# Nanobody mutants against a bacterial XRE family transcriptional regulator

Target, an XRE family transcriptional regulator: MIMSNFPDWFTQEYRRWNKTRPGEEDFLAFCSLLGYTPETVLSWMHGESTPQNGEVLSIAGMFSVKVYKVLGLPEPDKEILQAYVSFSNLAGELRSKAAHALWEADVEIKNNRISPQSDEAKAIIAKTFDKWGFAVSGN

Starting nanobody (both chains numbered sequentially): QVQLAESGGGLVQPGGSLRLSCSASGGISGFKSMGWYRQAPGKQRELVASIFEIVLELTNYADSVKGRFTISRDNVEKRVYLEMNNLKPEDTAVYYCNAFRDGVQYWGQGTQVTVSS

Predicted starting complex, target first:
């Protein structure tokens, strides 16, 4: 099957997810799990808007990195994907916030050509994740 | 194969404190994400606190426990703790340790916390 565009691919992923659930079809539960409003998710399915930035990473974490190919975007670095897996025990809005925080921190580190293991990178990560509701341990 | 074990639950008066502890067979160093969930009778299990290791050690708390609960990780003692202060009757629940490794979630058997009013 050829996935011709994102709205069709994303709608098929929702239907696949919904069929694997025991006896329940609930679009609102899907939106809540994904961490976005029903208005936003419907706009993606209808092609009225396209996920961007941390939204793409959030979708990749729920379904697969194929979302990047479907959108014509380069896949994230392996390190970013592995870092996002660390948030797999989160659900809903917290999971989407972690995706946005990770995307923003990565963009800033790369745009300023900062070494990922440097104290400068750690400061960016701490500040960005704090903005999204995550604190450095021992604060 | 990995087993998580919680301890430190009990009965306390409102305003009291408890410290929960979680250990893993084989240690905790392989887990990038650990946390605490709780489940009160008739309610769904809910996230209380999470601790993550990505370049830095990061935490997140449920709004209802912010400022009162603290999650911490001790790699020398190989334990994750939940320090609970200013406990309220609505904190009454079974508290479960949770850990994530290699795509698999692990759960403890739970420890009862009861805050009597």

Nothing was measured at the bench, and every structure and outcome described here is a computational prediction.

## 1. Position 52

Incorporating F to Y at position 52, in CDR2, was predicted to leave affinity essentially unaltered. The swap added a hydroxyl to the aromatic ring. The nanobody could not be placed reliably on the target with either residue, so no contacts could be compared, and the starting sequence remained the best design so far.

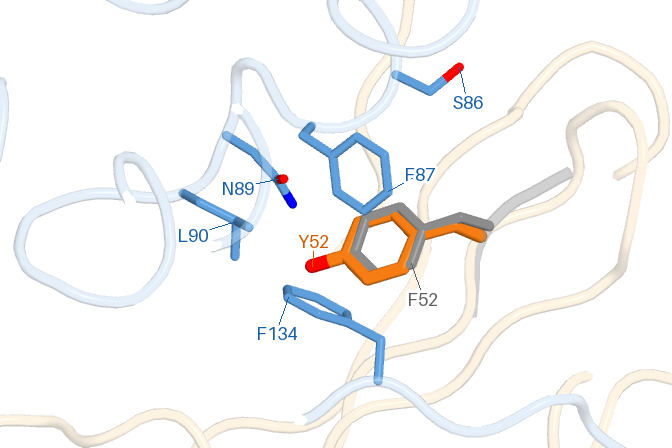
F to Y at position 52 near target S86, F87, N89, L90 and F134, with the old side chain in gray, the new one in orange and target residues in blue. Each close-up shows one of several predicted models, with close polar atoms joined by dashes; the description keeps to bonds found in a majority of the models.

## 2. Position 50

Relative to the starting sequence, S to T at position 50, in CDR2, seemed to favor complex formation in the prediction. Whereas the S50 design had no dependable binding mode, T50 rested against target loop residue L90. Threonine keeps the hydroxyl of serine and adds a methyl group, which may have offered the leucine a small nonpolar surface and helped settle the nanobody. The mutant became the best design so far.

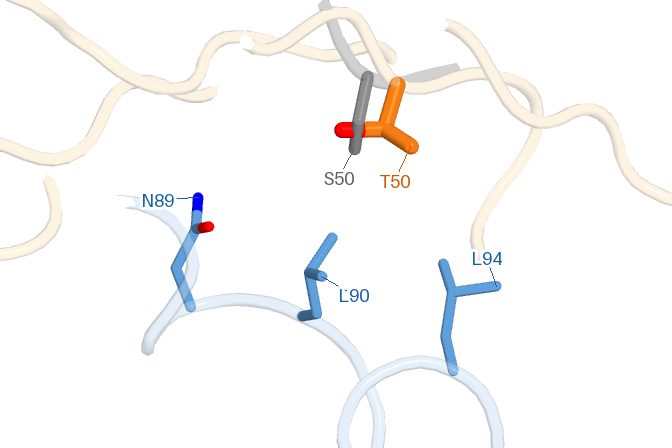
S to T at position 50, with target N89, L90 and L94.

## 3. Position 59

Predicted binding after T to M at position 59, in CDR2, remained comparable. T59 had paired its backbone with that of target A135, hydrogen bonded to the same backbone through its hydroxyl, and leaned on target S137. M59 preserved the backbone pairing and traded the hydroxyl bond for broader packing along target A135, V136 and S137. Elsewhere, binder I54 lost contact with target A83, as did binder Q105 with target N89. The gains and losses may have roughly canceled, and T59 was retained.

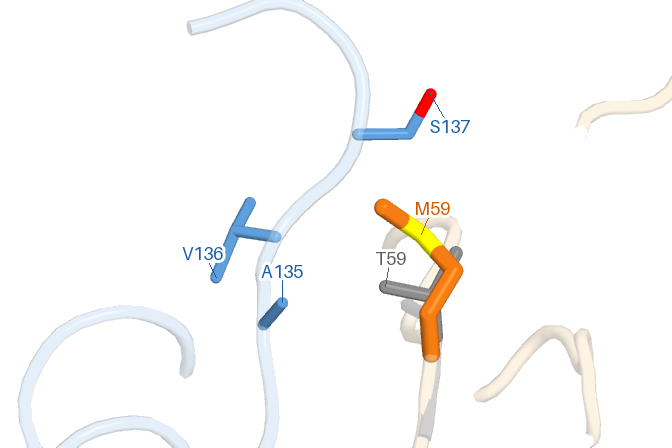
T to M at position 59, with target A135, V136 and S137.

## 4. Positions 54 and 100

Incorporating I to V at position 54 (CDR2) and F to L at position 100 (CDR3) was predicted to boost affinity greatly. I54 had lain against target helix residues A83, F87 and F129, whereas the shorter V54 engaged only the phenylalanines. F100 had covered target S88 and N89, and L100 kept only N89.

Both swaps reduced bulk while preserving hydrophobic character, which may have allowed a more comfortable fit. The contacts themselves did not explain so large a gain, and neither swap could be credited alone. Both were carried forward with T50 in the best design so far.

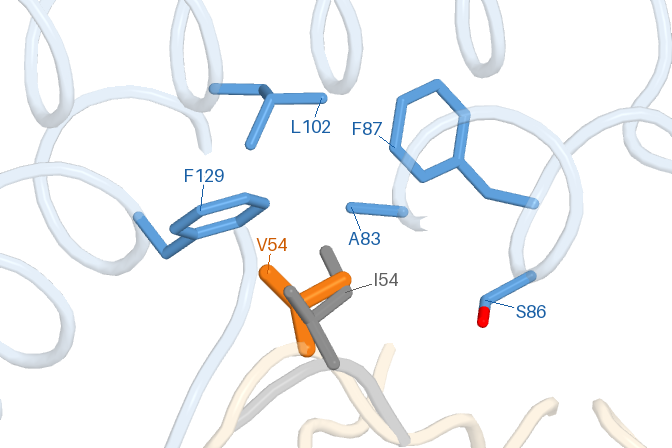
I to V at position 54, with target A83, S86, F87, L102 and F129.

## 5. Position 105

Relative to the best design so far, Q to N at position 105, in CDR3, seemed to leave modelled complex formation unaffected. Q105 had packed against target N89, while N105, the same amide on a shorter stem, only grazed it. That packing therefore appeared to contribute little in this background. The swap was not kept.

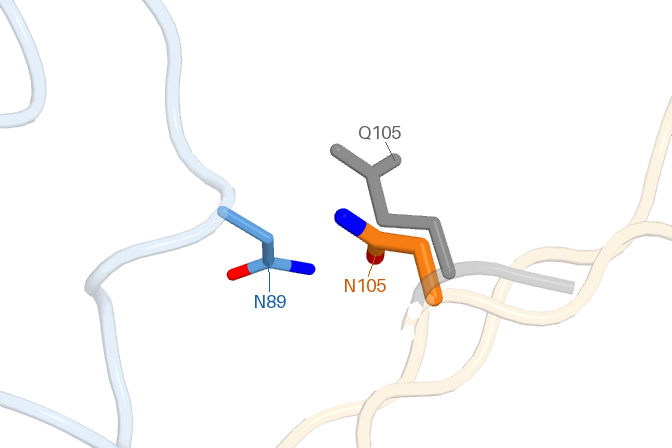
Q to N at position 105, with target N89.

## 6. Positions 58 and 98

Predicted binding after L to M at position 58 (CDR2) and N to S at position 98 (CDR3) deteriorated sharply. M58 met the same hydrophobic target residues as L58, namely F129 and V136. N98 had hydrogen bonded to target N89, but the shorter S98 made no lasting contact.

The nanobody also shifted on the target. Binder K32 moved from target S86 to N89, binder S33 came to lie against N89 and bonded to its backbone instead of its side chain, and binder T50 left target L90. Losing the N98 amide may have loosened this region, although the more flexible methionine could also have contributed. Neither swap was kept.

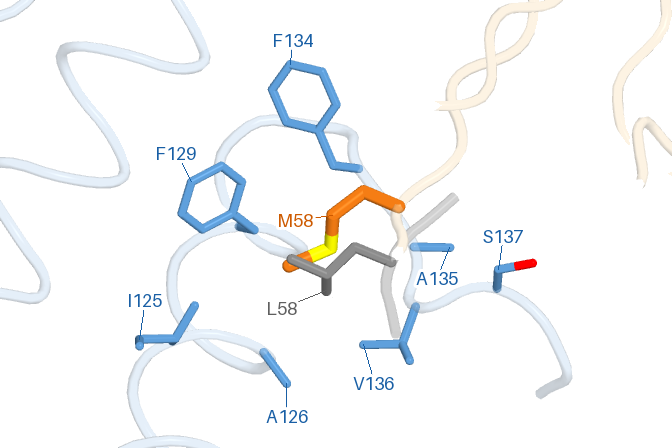
L to M at position 58, with target I125, A126, F129 and F134 to S137.

## 7. Position 57

Incorporating E to S at position 57, in CDR2, was predicted to reduce affinity severely. E57 had engaged target S137 through backbone pairing, side-chain hydrogen bonding and packing. With S57, no reliable binding mode remained. Because serine offers the same backbone groups, the loss probably reflected the side chain, whose length and carboxylate suited reaching the hydroxyl of target S137. E57 was retained.

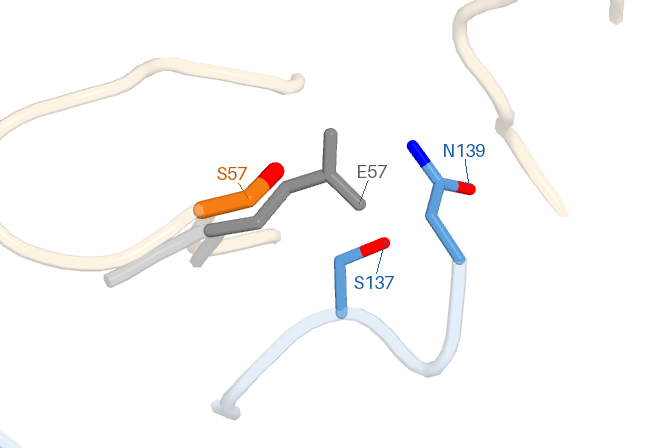
E to S at position 57, with target S137 and N139.

## 8. Positions 32, 56 and 100

Relative to the best design so far, K to G at position 32 (CDR1), L to D at position 56 (CDR2) and L to I at position 100 (CDR3) together seemed to strongly disfavor complex formation in the prediction. L56 had sat on a target helix, against K122, I125 and A126. D56 abandoned that surface and only brushed target V136 and S137. G32 retained little of the lysine's contact with target S86, while I100 still met target N89.

Binder F52 exchanged target F134 for L90, and binder L58 gained target F87. Binder T50 lost L90, and binder S33 lost its hydrogen bond to N89. Placing a carboxylate on a largely nonpolar patch was a plausible cause, even with target K122 nearby, but it was not tested alone. The mutant was discarded.

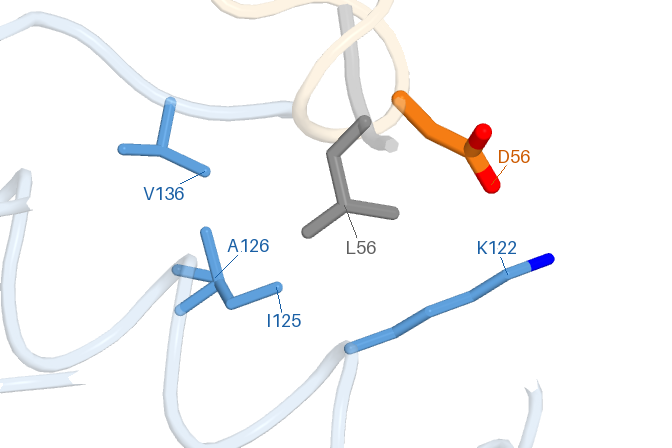
L to D at position 56, with target K122, I125, A126 and V136.

## 9. Position 54

Predicted binding after V to T at position 54, in CDR2, deteriorated. V54 had nestled against target F87 and F129, whereas T54 left both and made only glancing contact with target A83. The side chains are nearly identical in shape, so the likely cause was polarity: a hydroxyl gives up water at a cost that aromatic rings repay poorly. V54 was retained.

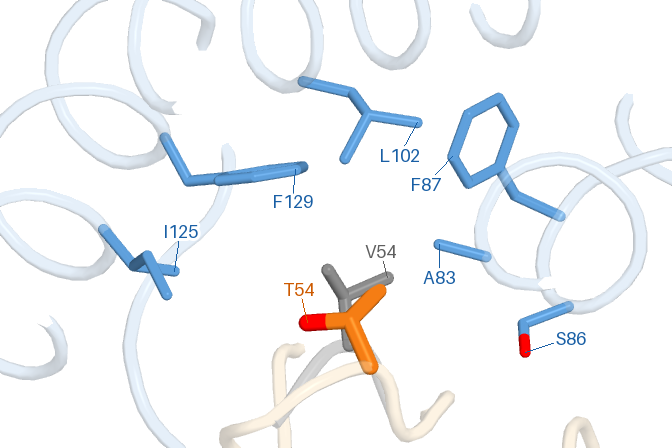
V to T at position 54, with target A83, S86, F87, L102, I125 and F129.

## 10. Positions 32, 57 and 58

Incorporating K to I at position 32 (CDR1), E to M at position 57 and L to Y at position 58 (both CDR2) was predicted to reduce affinity drastically. The original residues had contacted target S86, S137, and F129 with V136, respectively, but the mutant could not be positioned with any certainty. Methionine lacks the carboxylate of E57, and tyrosine may have crowded the hydrophobic site of L58. The result agreed with mutant 7, although any of the swaps could have contributed. None was kept.

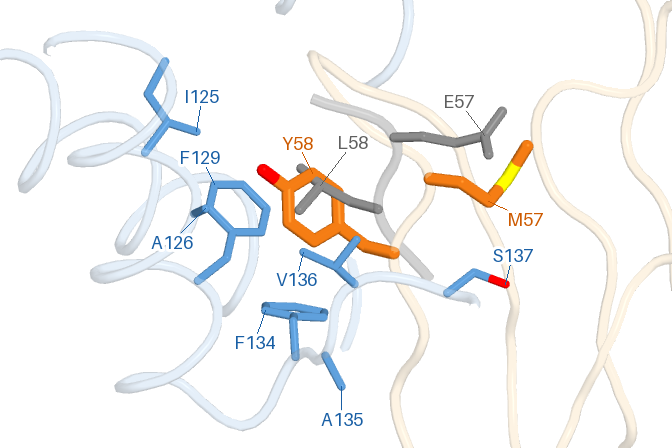
L to Y at position 58 and E to M at position 57, with target I125, A126, F129 and F134 to S137.

## 11. Positions 51, 59 and 100

Relative to the best design so far, I to L at position 51, T to I at position 59 (both CDR2) and L to Y at position 100 (CDR3) seemed to heavily disfavor modelled complex formation. L51 lost the faint contact of I51 with target S137. I59 kept the backbone pairing with target A135 and the packing on S137, but lacked the hydroxyl bond. Y100 left target N89 for V85 and S88, hydrogen bonding to the latter.

Binder Y37 gained a bond to the target N89 backbone, while binder V54 lost target F129. The new polar contacts may have come at the expense of hydrophobic packing. Since M59 had been tolerated, the missing hydroxyl alone was an unlikely explanation. The mutant was set aside.

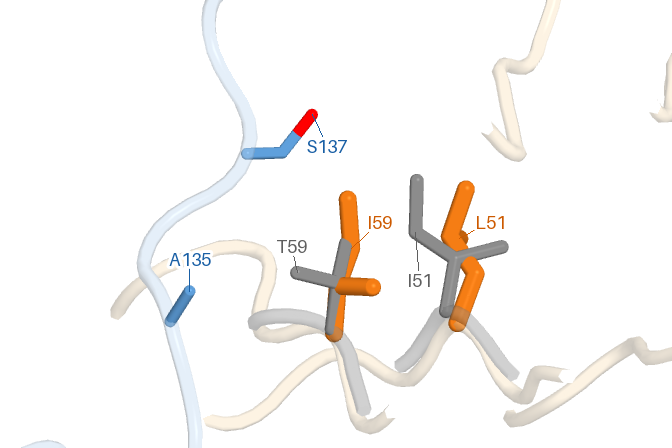
T to I at position 59 and I to L at position 51, with target A135 and S137.

## 12. Positions 56, 100 and 105

Predicted binding after L to W at position 56 (CDR2), L to S at position 100 and Q to S at position 105 (both CDR3) deteriorated markedly. L56 had contacted target K122, I125 and A126, and both CDR3 residues had flanked target N89. The mutant had no well-defined placement. Tryptophan may have been too large for the helix surface, and the serines too small to cover N89, but these effects could not be separated. The swaps were dropped.

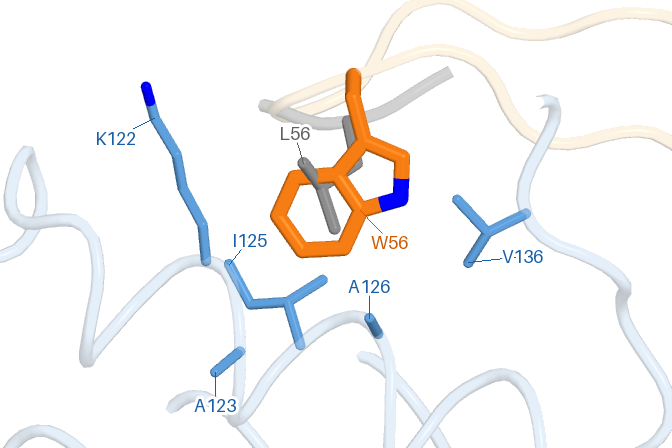
L to W at position 56, with target K122, A123, I125, A126 and V136.

## 13. Positions 53, 56 and 57

Incorporating E to Q at position 53, L to P at position 56 and E to M at position 57, all in CDR2, was predicted to reduce affinity steeply. The backbone of E53 had hydrogen bonded to target S86, L56 had covered the target helix at I125, and E57 had held target S137. No trustworthy complex emerged for the mutant. Proline may have distorted the loop, and the E57 carboxylate was again absent, but no single swap could be blamed. None was carried forward.

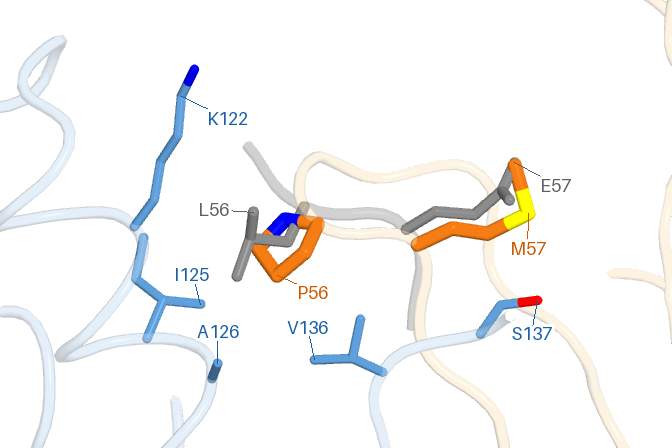
L to P at position 56 and E to M at position 57, with target K122, I125, A126, V136 and S137.

## 14. Positions 55, 100 and 105

Relative to the best design so far, V to G at position 55 (CDR2), L to F at position 100 and Q to N at position 105 (both CDR3) seemed to favor complex formation in the prediction. G55 gave up most of the valine's packing on target K122 and I125, while neighboring binder L56 gained target V136. F100, the starting residue, lay against target N89 as leucine had. N105 now hydrogen bonded to N89, and binder N98 ceased to do so.

Glycine may have let CDR2 settle differently. N105 had been neutral alone in mutant 5, so any benefit from it presumably depended on the accompanying swaps. All were adopted in the best design so far.

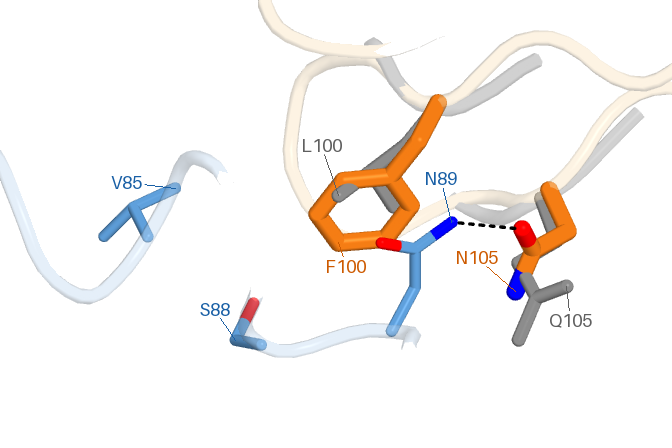
L to F at position 100 and Q to N at position 105, with target V85, S88 and N89.

## 15. Position 52

Predicted binding after F to W at position 52, in CDR2, deteriorated greatly. F52 had fitted among target S86, F87, F129 and F134. W52 added a hydrogen bond to the S86 backbone and reached target L90, but lost F129. Binder T50 also lost L90, and the hydrogen bonds from binder S33 to target N89 and from binder E53 to target S86 disappeared. The larger indole probably displaced its neighbors, costing more than its new bond supplied. F52 was retained.

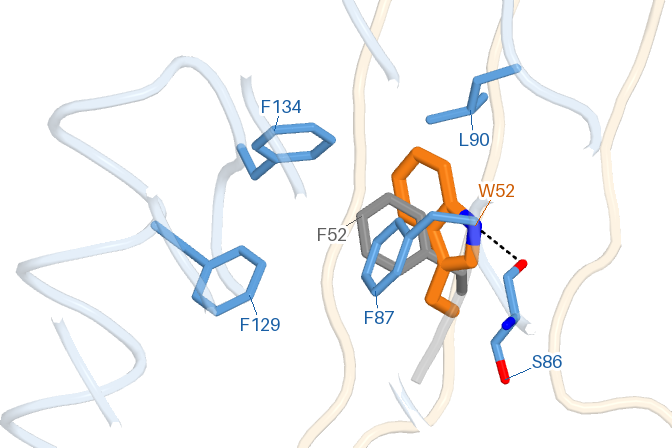
F to W at position 52, with target S86, F87, L90, F129 and F134.

## 16. Positions 59 and 100

Incorporating T to R at position 59 (CDR2) and F to A at position 100 (CDR3) was predicted to reduce affinity substantially. R59 preserved the backbone pairing with target A135 and the contact with S137, but its side chain bonded to the backbone of target V136 instead of A135. A100 still touched target N89, though with far less surface than a ring offers. Binder N105 lost its bond to N89, and binder F52 lost target S86. Weaker support around N89 was a possible cause, but the arginine could not be excluded. Neither swap was kept.

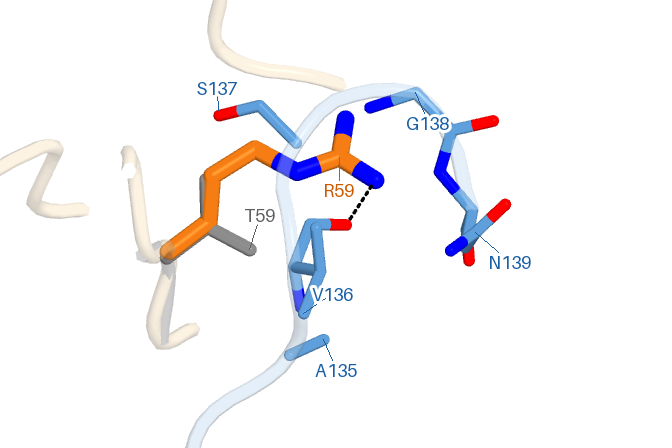
T to R at position 59, with target A135, V136, S137, G138 and N139.

## Final design and target preferences

Mutant 14 was the best design overall, with a confidently modelled interface and far stronger predicted binding than the start. It carried S to T at position 50, I to V at 54, V to G at 55 and Q to N at 105.

Final sequence: QVQLAESGGGLVQPGGSLRLSCSASGGISGFKSMGWYRQAPGKQRELVATIFEVGLELTNYADSVKGRFTISRDNVEKRVYLEMNNLKPEDTAVYYCNAFRDGVNYWGQGTQVTVSS

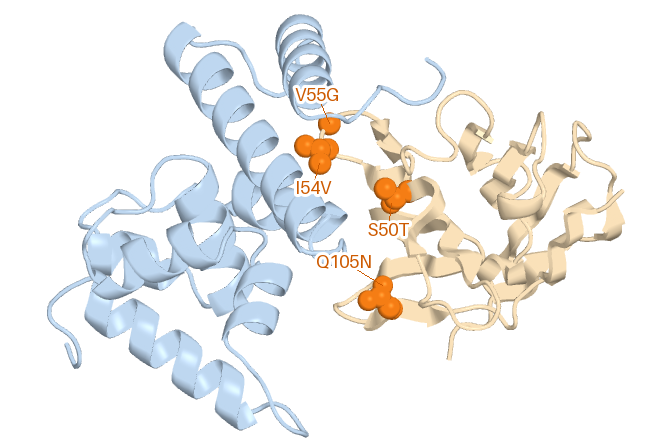
The final complex, with the target in pale blue, the binder in pale orange and side chains that differ from the start as orange spheres.

The predictions favored an interface carried mainly by CDR2, with moderately sized hydrophobic side chains. Binder F52 and V54 met target F87 and F129, binder L56 and L58 covered target I125, F129 and V136, and binder T50 supplied a small contact with target L90. Along the adjoining target loop, binder E57 and T59 paired with the backbones of S137 and A135, while framework N60 bonded to the G133 backbone and packed against L94 and F134. Glutamate was favored at 57, whereas 59 tolerated methionine. Around target N89, the predictions favored hydrogen-bonding partners, finally binder S33 and N105, beside phenylalanine or leucine at 100.

The clearest changes to avoid, by prediction, were enlarging F52 to tryptophan, making position 54 polar and shortening E57 to serine. Charged, very bulky or proline residues at 56 and very small residues at 100 also fared poorly, though only in combination with other swaps. New hydrogen bonds were not favored when established packing was lost with them.